The target is a bacterial bleomycin resistance protein. The site of interest combines a largely nonpolar helical surface, bordered by charged residues, with a neighbouring strand.

Target sequence: MSDTISHGIRFGRIAPTLSTRDLDRALAFYVGALGFRVAFRNGDPVGFVILRKDDAELHLTLQPRHRASPANVAHLMVDDVDALHALCKAHGLRIVRGVQDKEYGLRAFVFEDPDGNRIDVGQRLDL

Starting nanobody: QVQLQESGGGLVQTGGSLRLSCKASGRPSKAGVRAWSRQAPGKQREFVASISRSGSDAYYSGSVKGRFTVSRDNAKETVYLQMNDLKPEDSAVYYCAALDLDVTNSPEELDWYWGRGTQVTVSS

The two are predicted to dock like this:
């Protein structure tokens, strides 16, 4: 019988915190173009926001010296990868990896947001 | 509270142009992201364009990119939507919106402030 360590602690969800050099620019994209809403804000002037859309939640923090990581910093599940991919291209965002059906059961692509944060996007292939 | 008033809508022929304006009042000088959306009869409201506070970053829906240009004049508290090469499918009520993070109201006011809308009708 294999043993699994149990702490009695139930985990919930975890949300990525993305850095932006320009909060208004990031909001024009995430809120304006993608339809997120601001669920929380902090700072004077505002330097941190929580964004939500449907089941998705992400956090933005103002970091004027932000340097983008070459690694994916978030994974986003959507119901229509092709539609989001087309929207990203229409806005001139860099597509790091084009749309592919992955062997692990997702249709996926990777884009960079306006601050160069790499977002891995997936859609479940099964019904 | 930010109050928004659209103007510049009307009837125009296919291929024509219109410029919409949206003036902000109440708390106008600090409004951050501004946007345009539209709603045709029997359809859901759809995103048209958004623009950052500085005006230097703009985003467009695929259906209007290359034909529409959003801009803003912060001294006049006004955002504009220049609509060129209009098509019958652009016919809708156009709404402007503002996102103002300096407001300290409840979470329900973290959504867009919307204007009353202006009708654009493109005849074939």
């Amino acid at each position: 019988m294999s043993d699994t360590i149990s702490h009695g602690i139930r985990f919930g969800r975890i949300a990525p915190t993305l850095s932006t050099r320009d909060l208004d620019r990031a909001l024009a994209f995430y809120v304006g173009a993608l339809g997120f809403r601001v669920a929380f804000r902090n700072g004077d002037p505002v330097g941190f926001v929580i964004l939500r859309k449907d089941d998705a939640e992400l956090h933005l923090t103002l970091q004027p010296r932000h340097r983008a990581s070459p690694a994916n910093v978030a994974h986003l599940m959507v119901d229509d990868v092709d539609a989001l991919h087309a929207l990203c291209k229409a806005h001139g965002l860099r597509i790091v990896r084009g749309v592919q059906d992955k062997e692990y059961g997702l249709r996926a692509f990777v884009f960079e947001d306006p601050d160069g944060n790499r977002i891995d996007v997936g859609q479940r292939l099964d019904l | 509270q930010v109050q928004l008033q659209e103007s510049g809508g009307g009837l125009v022929q296919t291929g024509g142009s219109l410029r919409l304006s949206c003036k902000a009042s109440g708390r106008p000088s600090k409004a951050g992201v501004r946007a345009w959306s539209r709603q045709a009869p029997g359809k859901q409201r759809e995103f048209v364009a958004s623009i950052s506070r500085s005006g230097s970053d703009a985003y467009y829906s695929g259906s209007v990119k290359g034909r529409f240009t959003v801009s803003r004049d912060n001294a006049k508290e006004t955002v504009y939507l220049q609509m060129n090469d209009l098509k019958p499918e652009d016919s809708a009520v156009y709404y402007c919106a503002a996102l103002d993070l300096d407001v300290t109201n409840s979470p329900e006011e973290l959504d867009w402030y919307w204007g009353r809308g202006t009708q654009v009708t493109v005849s074939s």

The structures and outcomes described here all come from computation, not measurement. Numbering is sequential along each chain, and residues belong to the nanobody unless assigned to the target.

At the start, the CDR1 and CDR2 loops face the helices: Val33 rests on target Leu27 and Ala28, and Arg53 forms a salt bridge with target Asp24. CDR3 lies along the strand, from target Val38 to Arg41. Each candidate modifies the working design, the best one so far.

## Candidate 1: positions 107 and 110

Asparagine in place of Pro107, with valine in place of Leu110, is predicted to improve binding. Val110 gives up leucine's contact with target Ala39 but forms a backbone-to-backbone hydrogen bond with target Val38. Asn107 only grazes the strand. The backbones of Asn105 and Glu108 now bond to target Arg41, while that of Val103 lets go. Valine favors extended backbones and may help the loop align with the strand, though neither change is tested alone. Both are carried forward.

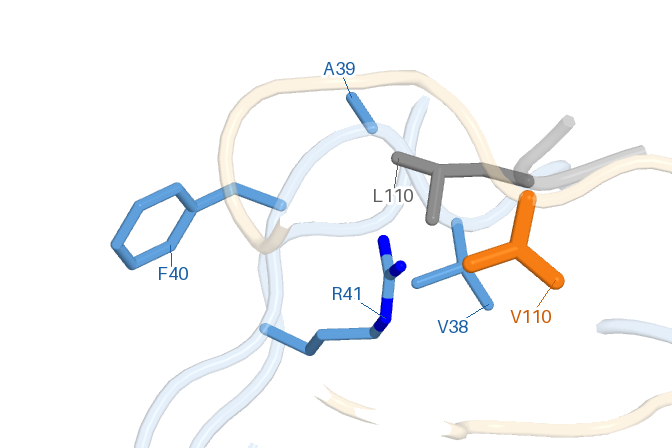
Valine (orange) in place of Leu110 (gray), beside target Val38 to Arg41 (blue). Throughout, dashed lines are the polar contacts of just the one model drawn; the text goes by what most predictions agree on, which may be fewer bonds.

## Candidate 2: positions 59, 105 and 110

With isoleucine in place of Tyr59, leucine in place of Asn105 and isoleucine in place of Val110, predicted binding is much weaker than for the working design. No reliable bound structure emerges. Losing the tyrosine ring, which covers target Ala28, Phe29, His91 and Pro114, is one plausible cause.

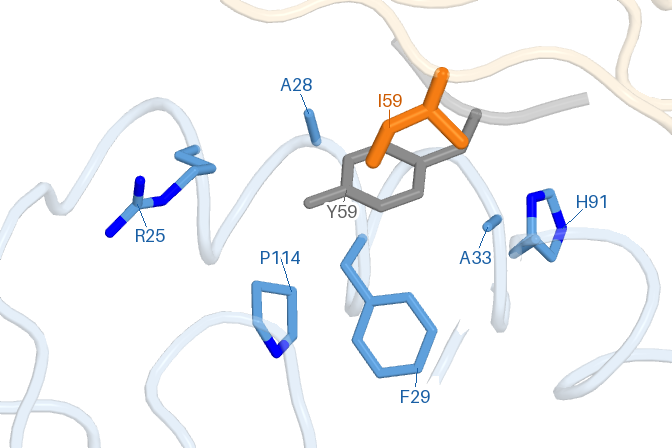
Isoleucine in place of Tyr59, near target Ala28, Phe29, His91 and Pro114.

## Candidate 3: positions 101, 104 and 106

Versus the working design, the variant with isoleucine in place of Leu101, glycine in place of Thr104 and proline in place of Ser106 is expected to be the stronger binder. Ile101 keeps leucine's contacts, adds target Leu23 and Leu27, and bonds through its backbone to target Arg41, as Val103 does again. Pro106 retains serine's backbone bond to that arginine. Fuller nonpolar packing may help, as may a turn shaped by glycine and proline. All three changes join the working design.

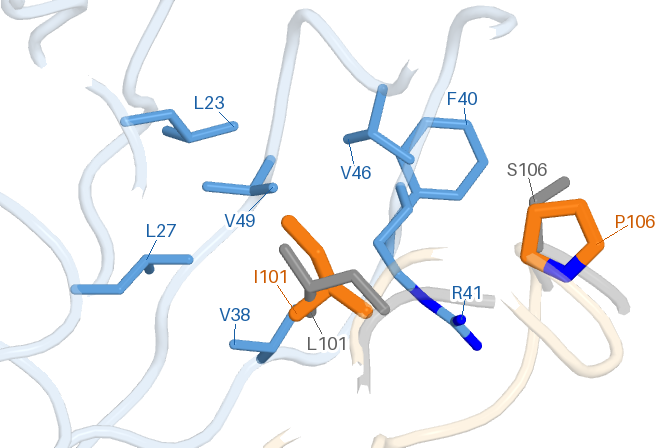
Isoleucine in place of Leu101 and proline in place of Ser106, with target Leu23, Leu27, Val38 and Arg41.

## Candidate 4: positions 52 and 104

Tyrosine in place of Ser52, with methionine in place of Gly104, greatly weakens predicted binding. Tyr52 reaches further, to target Asp22 and Ala28, but Arg53 loses its salt bridge to target Asp24, and Met104 finds no lasting partner. Extra contact at one position can come at a neighbour's expense.

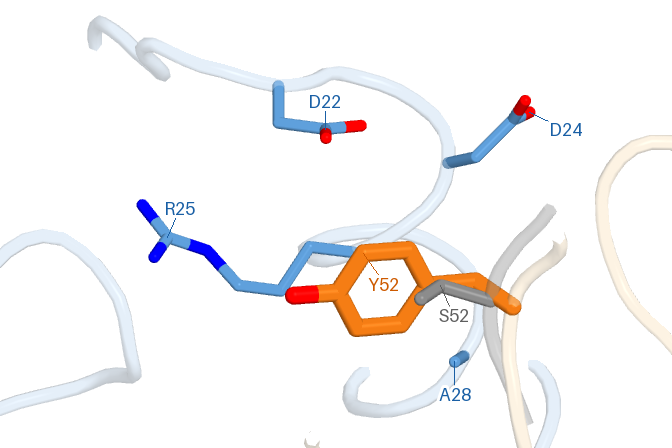
Tyrosine in place of Ser52, beside target Asp22, Asp24, Arg25 and Ala28.

## Candidate 5: position 52

With leucine in place of Ser52, computed binding is much weaker than for the working design. Leucine touches target Asp24 and Arg25 just as serine does, yet Ser50 loses its hydrogen bond to target Ala28, and Val33 leaves target Leu27. This single change suggests that bulk here disturbs how the surrounding residues sit on the helix.

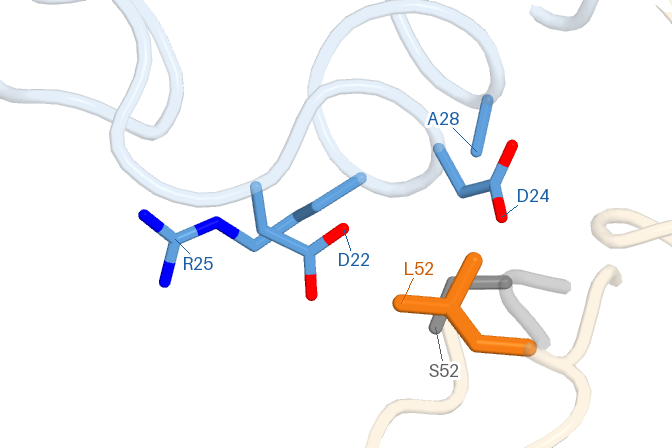
Leucine in place of Ser52, beside target Asp24 and Arg25.

## Candidate 6: positions 50, 59 and 109

The variant with tyrosine in place of Ser50, glutamine in place of Tyr59 and valine in place of Glu109 is predicted to bind far more weakly than the working design. Tyr50 lacks serine's bond to the backbone of target Ala28. Gln59 trades the ring's broad contacts for target Arg25, and uncharged Val109 cannot keep the salt bridge to target Arg37. Any of these losses could contribute.

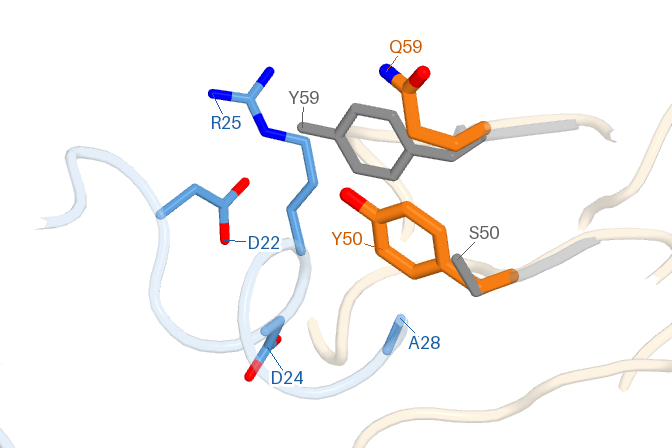
Glutamine in place of Tyr59 and tyrosine in place of Ser50, near target Arg25 and Ala28, with the old binder overlaid on the new pose.

## Candidate 7: positions 53 and 100

Methionine in place of Arg53, with threonine in place of Asp100, sharply weakens modelled binding. Met53 bonds to target Asp24 through its backbone but has no charge to sustain the salt bridge, a likely cost. Position 100 only brushes target Arg41 either way, although nearby Ile101 loses contact with target Leu23.

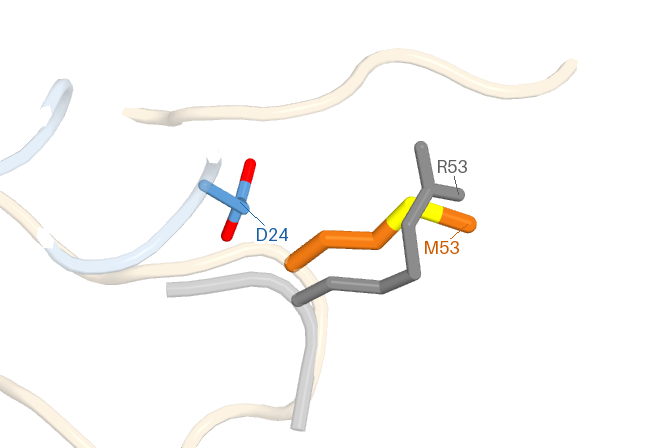
Methionine in place of Arg53, beside target Asp24.

## Candidate 8: positions 33 and 59

With phenylalanine in place of Val33 and asparagine in place of Tyr59, binding is expected to be much weaker than for the working design. The nanobody's placement becomes uncertain. Phenylalanine might crowd target Leu27 and Ala28, while small, polar asparagine seems a poor substitute for tyrosine's broad ring.

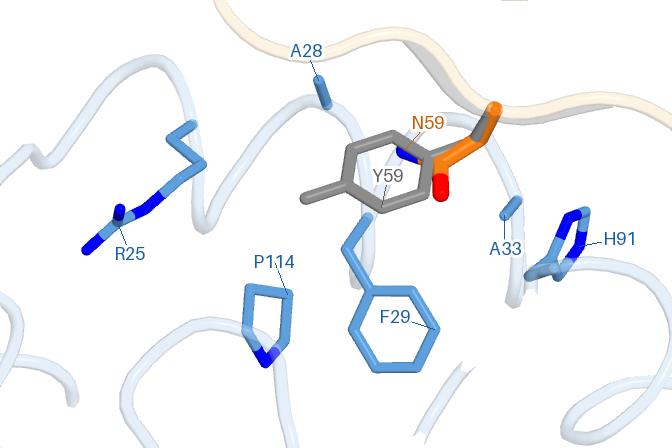
Asparagine in place of Tyr59, overlaid on the earlier pose near target Phe29, His91 and Pro114.

## Candidate 9: positions 50 and 104

Versus the working design, the variant with tyrosine in place of Ser50 and serine in place of Gly104 is predicted to be by far the weaker binder. Its contacts cannot be read reliably. Ser50 sits close enough to bond to the target's helical backbone, so there may be little room for a ring.

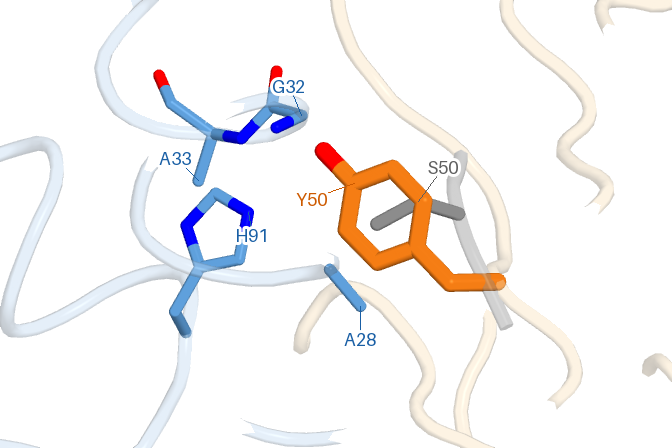
Tyrosine in place of Ser50, near target Ala28, Gly32, Ala33 and His91.

## Candidate 10: positions 100, 103 and 106

Tryptophan in place of Asp100, isoleucine in place of Val103 and leucine in place of Pro106 together weaken predicted binding. Positions 103 and 106 keep their backbone bonds to target Arg41, which Trp100 hardly reaches. Asn107 loses target Phe40 while Glu109 gains target Ala39. These small shifts do not clearly explain the decline.

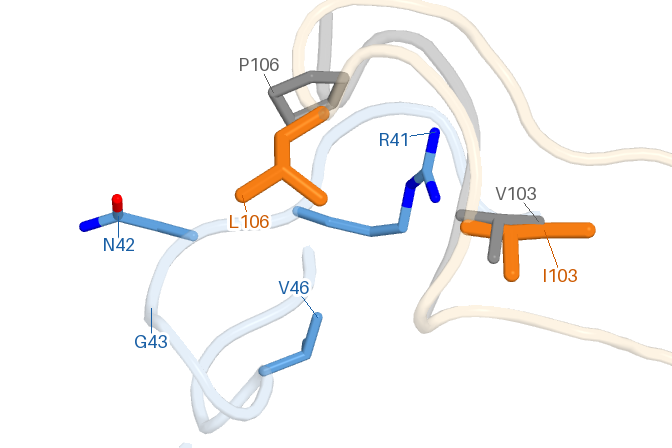
Leucine in place of Pro106 and isoleucine in place of Val103, near target Arg41, Asn42, Gly43 and Val46.

## Candidate 11: position 53

With phenylalanine in place of Arg53, modelled binding is weaker than for the working design. As with methionine, a backbone hydrogen bond replaces the salt bridge to target Asp24. Ser50 and Tyr59 also lose some packing. Since this change stands alone, it gives better grounds for thinking that the positive charge matters.

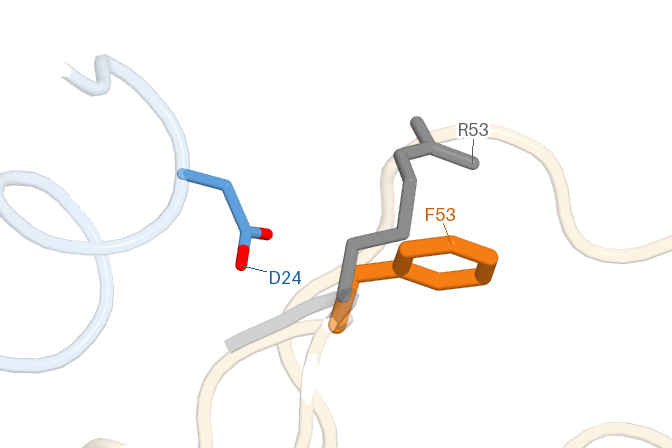
Phenylalanine in place of Arg53, beside target Asp24.

## Candidate 12: position 104

Against the working design, the variant with aspartate in place of Gly104 is expected to be a much weaker binder. Glycine only skims target Arg41, aspartate makes no stable contact, and Ile101 loses target Leu23. That scarcely accounts for so large a drop. The loop may need a backbone shape that glycine adopts easily, or may tolerate the added charge poorly.

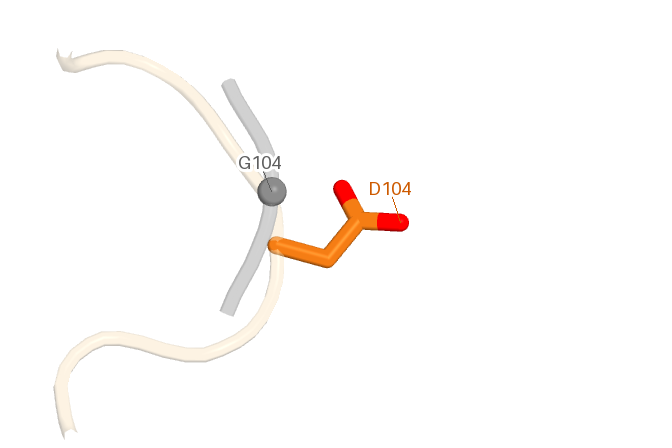
Aspartate in place of Gly104, with no target residue close enough to show.

## Candidate 13: positions 33, 52 and 107

Tryptophan in place of Val33, tyrosine in place of Ser52 and threonine in place of Asn107 greatly weaken computed binding. No dependable arrangement of the complex is found. Large rings replace compact side chains beside target Asp24, so crowding is plausible, though the change next to target Phe40 at position 107 may also count.

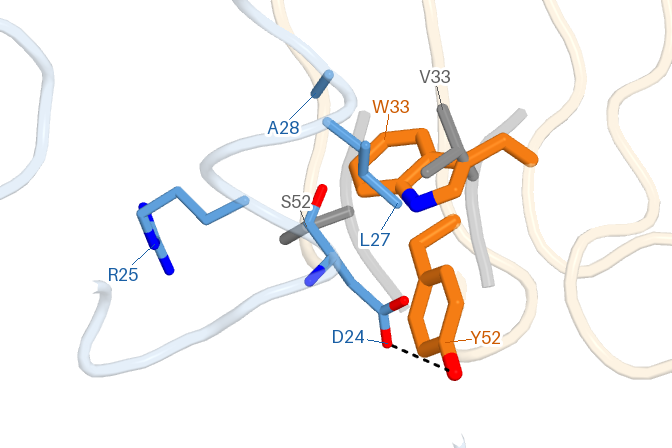
Tryptophan in place of Val33 and tyrosine in place of Ser52, near target Asp24, Arg25, Leu27 and Ala28.

## Candidate 14: positions 32 and 107

With tyrosine in place of the nanobody's Gly32 and leucine in place of Asn107, predicted binding falls far below that of the working design. Tyr32, like glycine, hardly meets target Asp24, and Leu107 keeps the contact with target Phe40. Ser50 loses its packing on target Ala28, but the contacts leave the size of the decline unexplained.

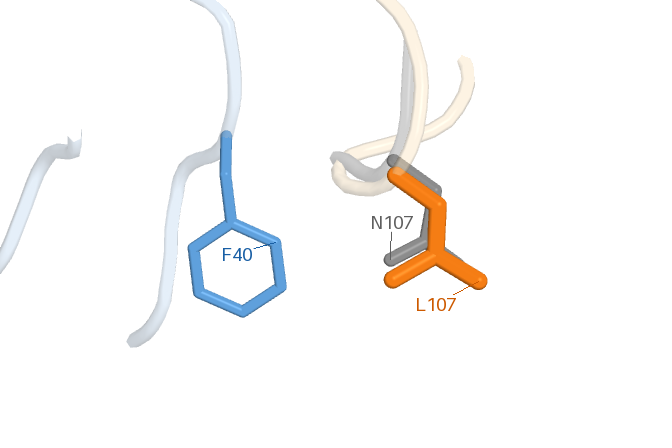
Leucine in place of Asn107, beside target Phe40.

## Candidate 15: positions 59 and 107

Versus the working design, the variant with lysine in place of Tyr59 and aspartate in place of Asn107 is modelled as a far weaker binder. Its bound position is unresolved. Both changes put charge where neutral residues meet aromatic ones, target Phe29 and Phe40 respectively, and shielding a charge from water there could be costly.

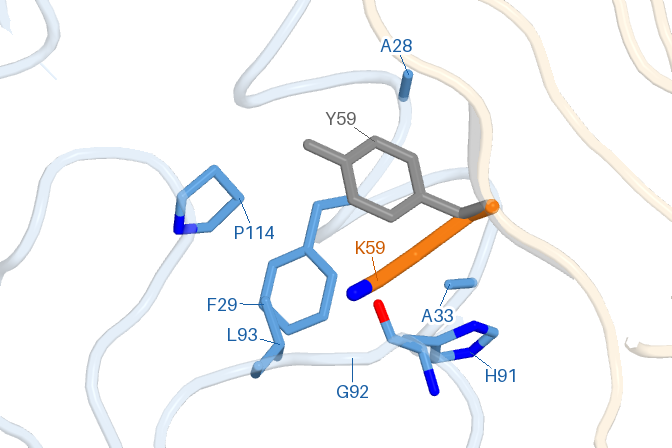
Lysine in place of Tyr59, overlaid on the earlier pose near target Phe29, His91 and Pro114.

## Candidate 16: position 32

Asparagine in place of the nanobody's Gly32 is predicted to improve binding. Where glycine only grazes target Asp24, asparagine hydrogen-bonds to it and rests against target Leu27. An amide can donate a hydrogen bond to a carboxylate without adding much bulk. These gains apparently outweigh the packing lost by Val33 on target Asp24 and by Ser50 on target Ala28. Asn32 joins the working design.

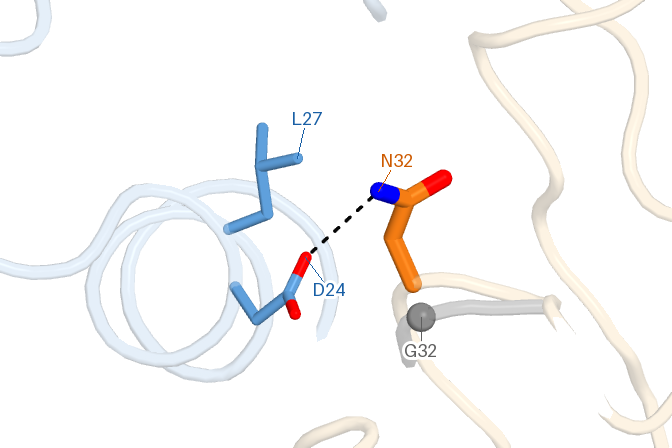
Asparagine in place of Gly32, beside target Asp24 and Leu27.

## Candidate 17: positions 50 and 108

With tryptophan in place of both Ser50 and Glu108, expected binding is much weaker than for the working design. The complex is too uncertain to interpret. Ser50 normally bonds to target Ala28, and the Glu108 backbone to target Arg41. Bulky rings could disrupt either, in line with the candidates carrying Tyr50.

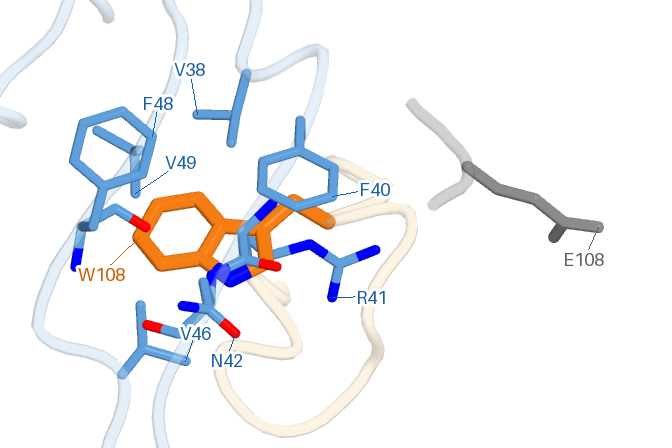
Tryptophan in place of Glu108, overlaid on the earlier pose near target Val38, Phe40 and Arg41.

## Candidate 18: positions 33 and 105

Compared with the working design, the variant with isoleucine in place of Val33 and serine in place of Asn105 is predicted to be the weaker binder. Ile33 keeps valine's contacts and adds target Val31, while Ser105 preserves the backbone bond to target Arg41. The contacts offer no explanation here.

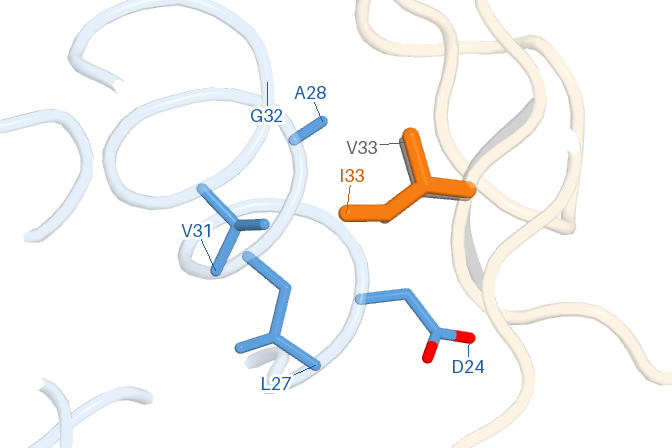
Isoleucine in place of Val33, near target Leu27, Ala28 and Val31.

## What the predictions favor

Candidate 16 is the best design overall and is predicted to bind far better than the start, in a confidently modelled complex. It carries Asn32, Ile101, Gly104, Pro106, Asn107 and Val110.

Final nanobody: QVQLQESGGGLVQTGGSLRLSCKASGRPSKANVRAWSRQAPGKQREFVASISRSGSDAYYSGSVKGRFTVSRDNAKETVYLQMNDLKPEDSAVYYCAALDIDVGNPNEEVDWYWGRGTQVTVSS

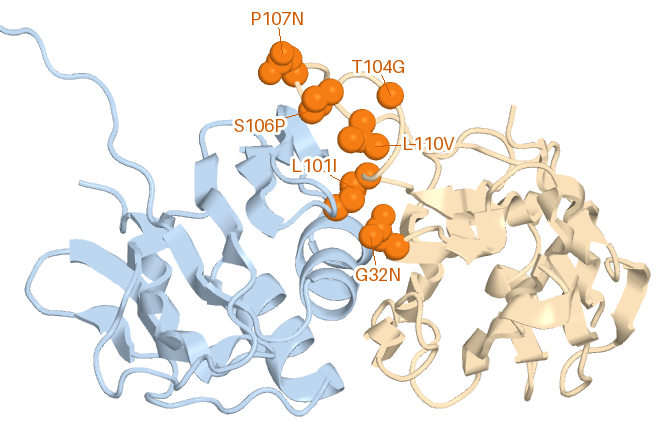
The final complex, with the target pale blue, the nanobody pale orange and the changed side chains as orange spheres.

Along the strand, the predictions favor a CDR3 whose backbone bonds to target Val38 and Arg41, with branched nonpolar side chains at 101 and 110 and acidic Glu109 and Asp111 facing target Arg37. Glycine is preferred at 104, alongside Pro106 and Asn107, although the CDR3 gains come in groups and cannot be credited individually.

On the helices, they favor a modest hydrogen-bonding side chain at 32 and a positive charge at 53, both meeting target Asp24. Compact Val33, small serines at 50 and 52, and aromatic Phe47 and Tyr59 complete this surface.

Single changes argue against bulk at 52, removing the charge at 53 and aspartate at 104. Combined changes suggest, less firmly, avoiding larger residues at 33 and 50 and leaving the ring of Tyr59 in place.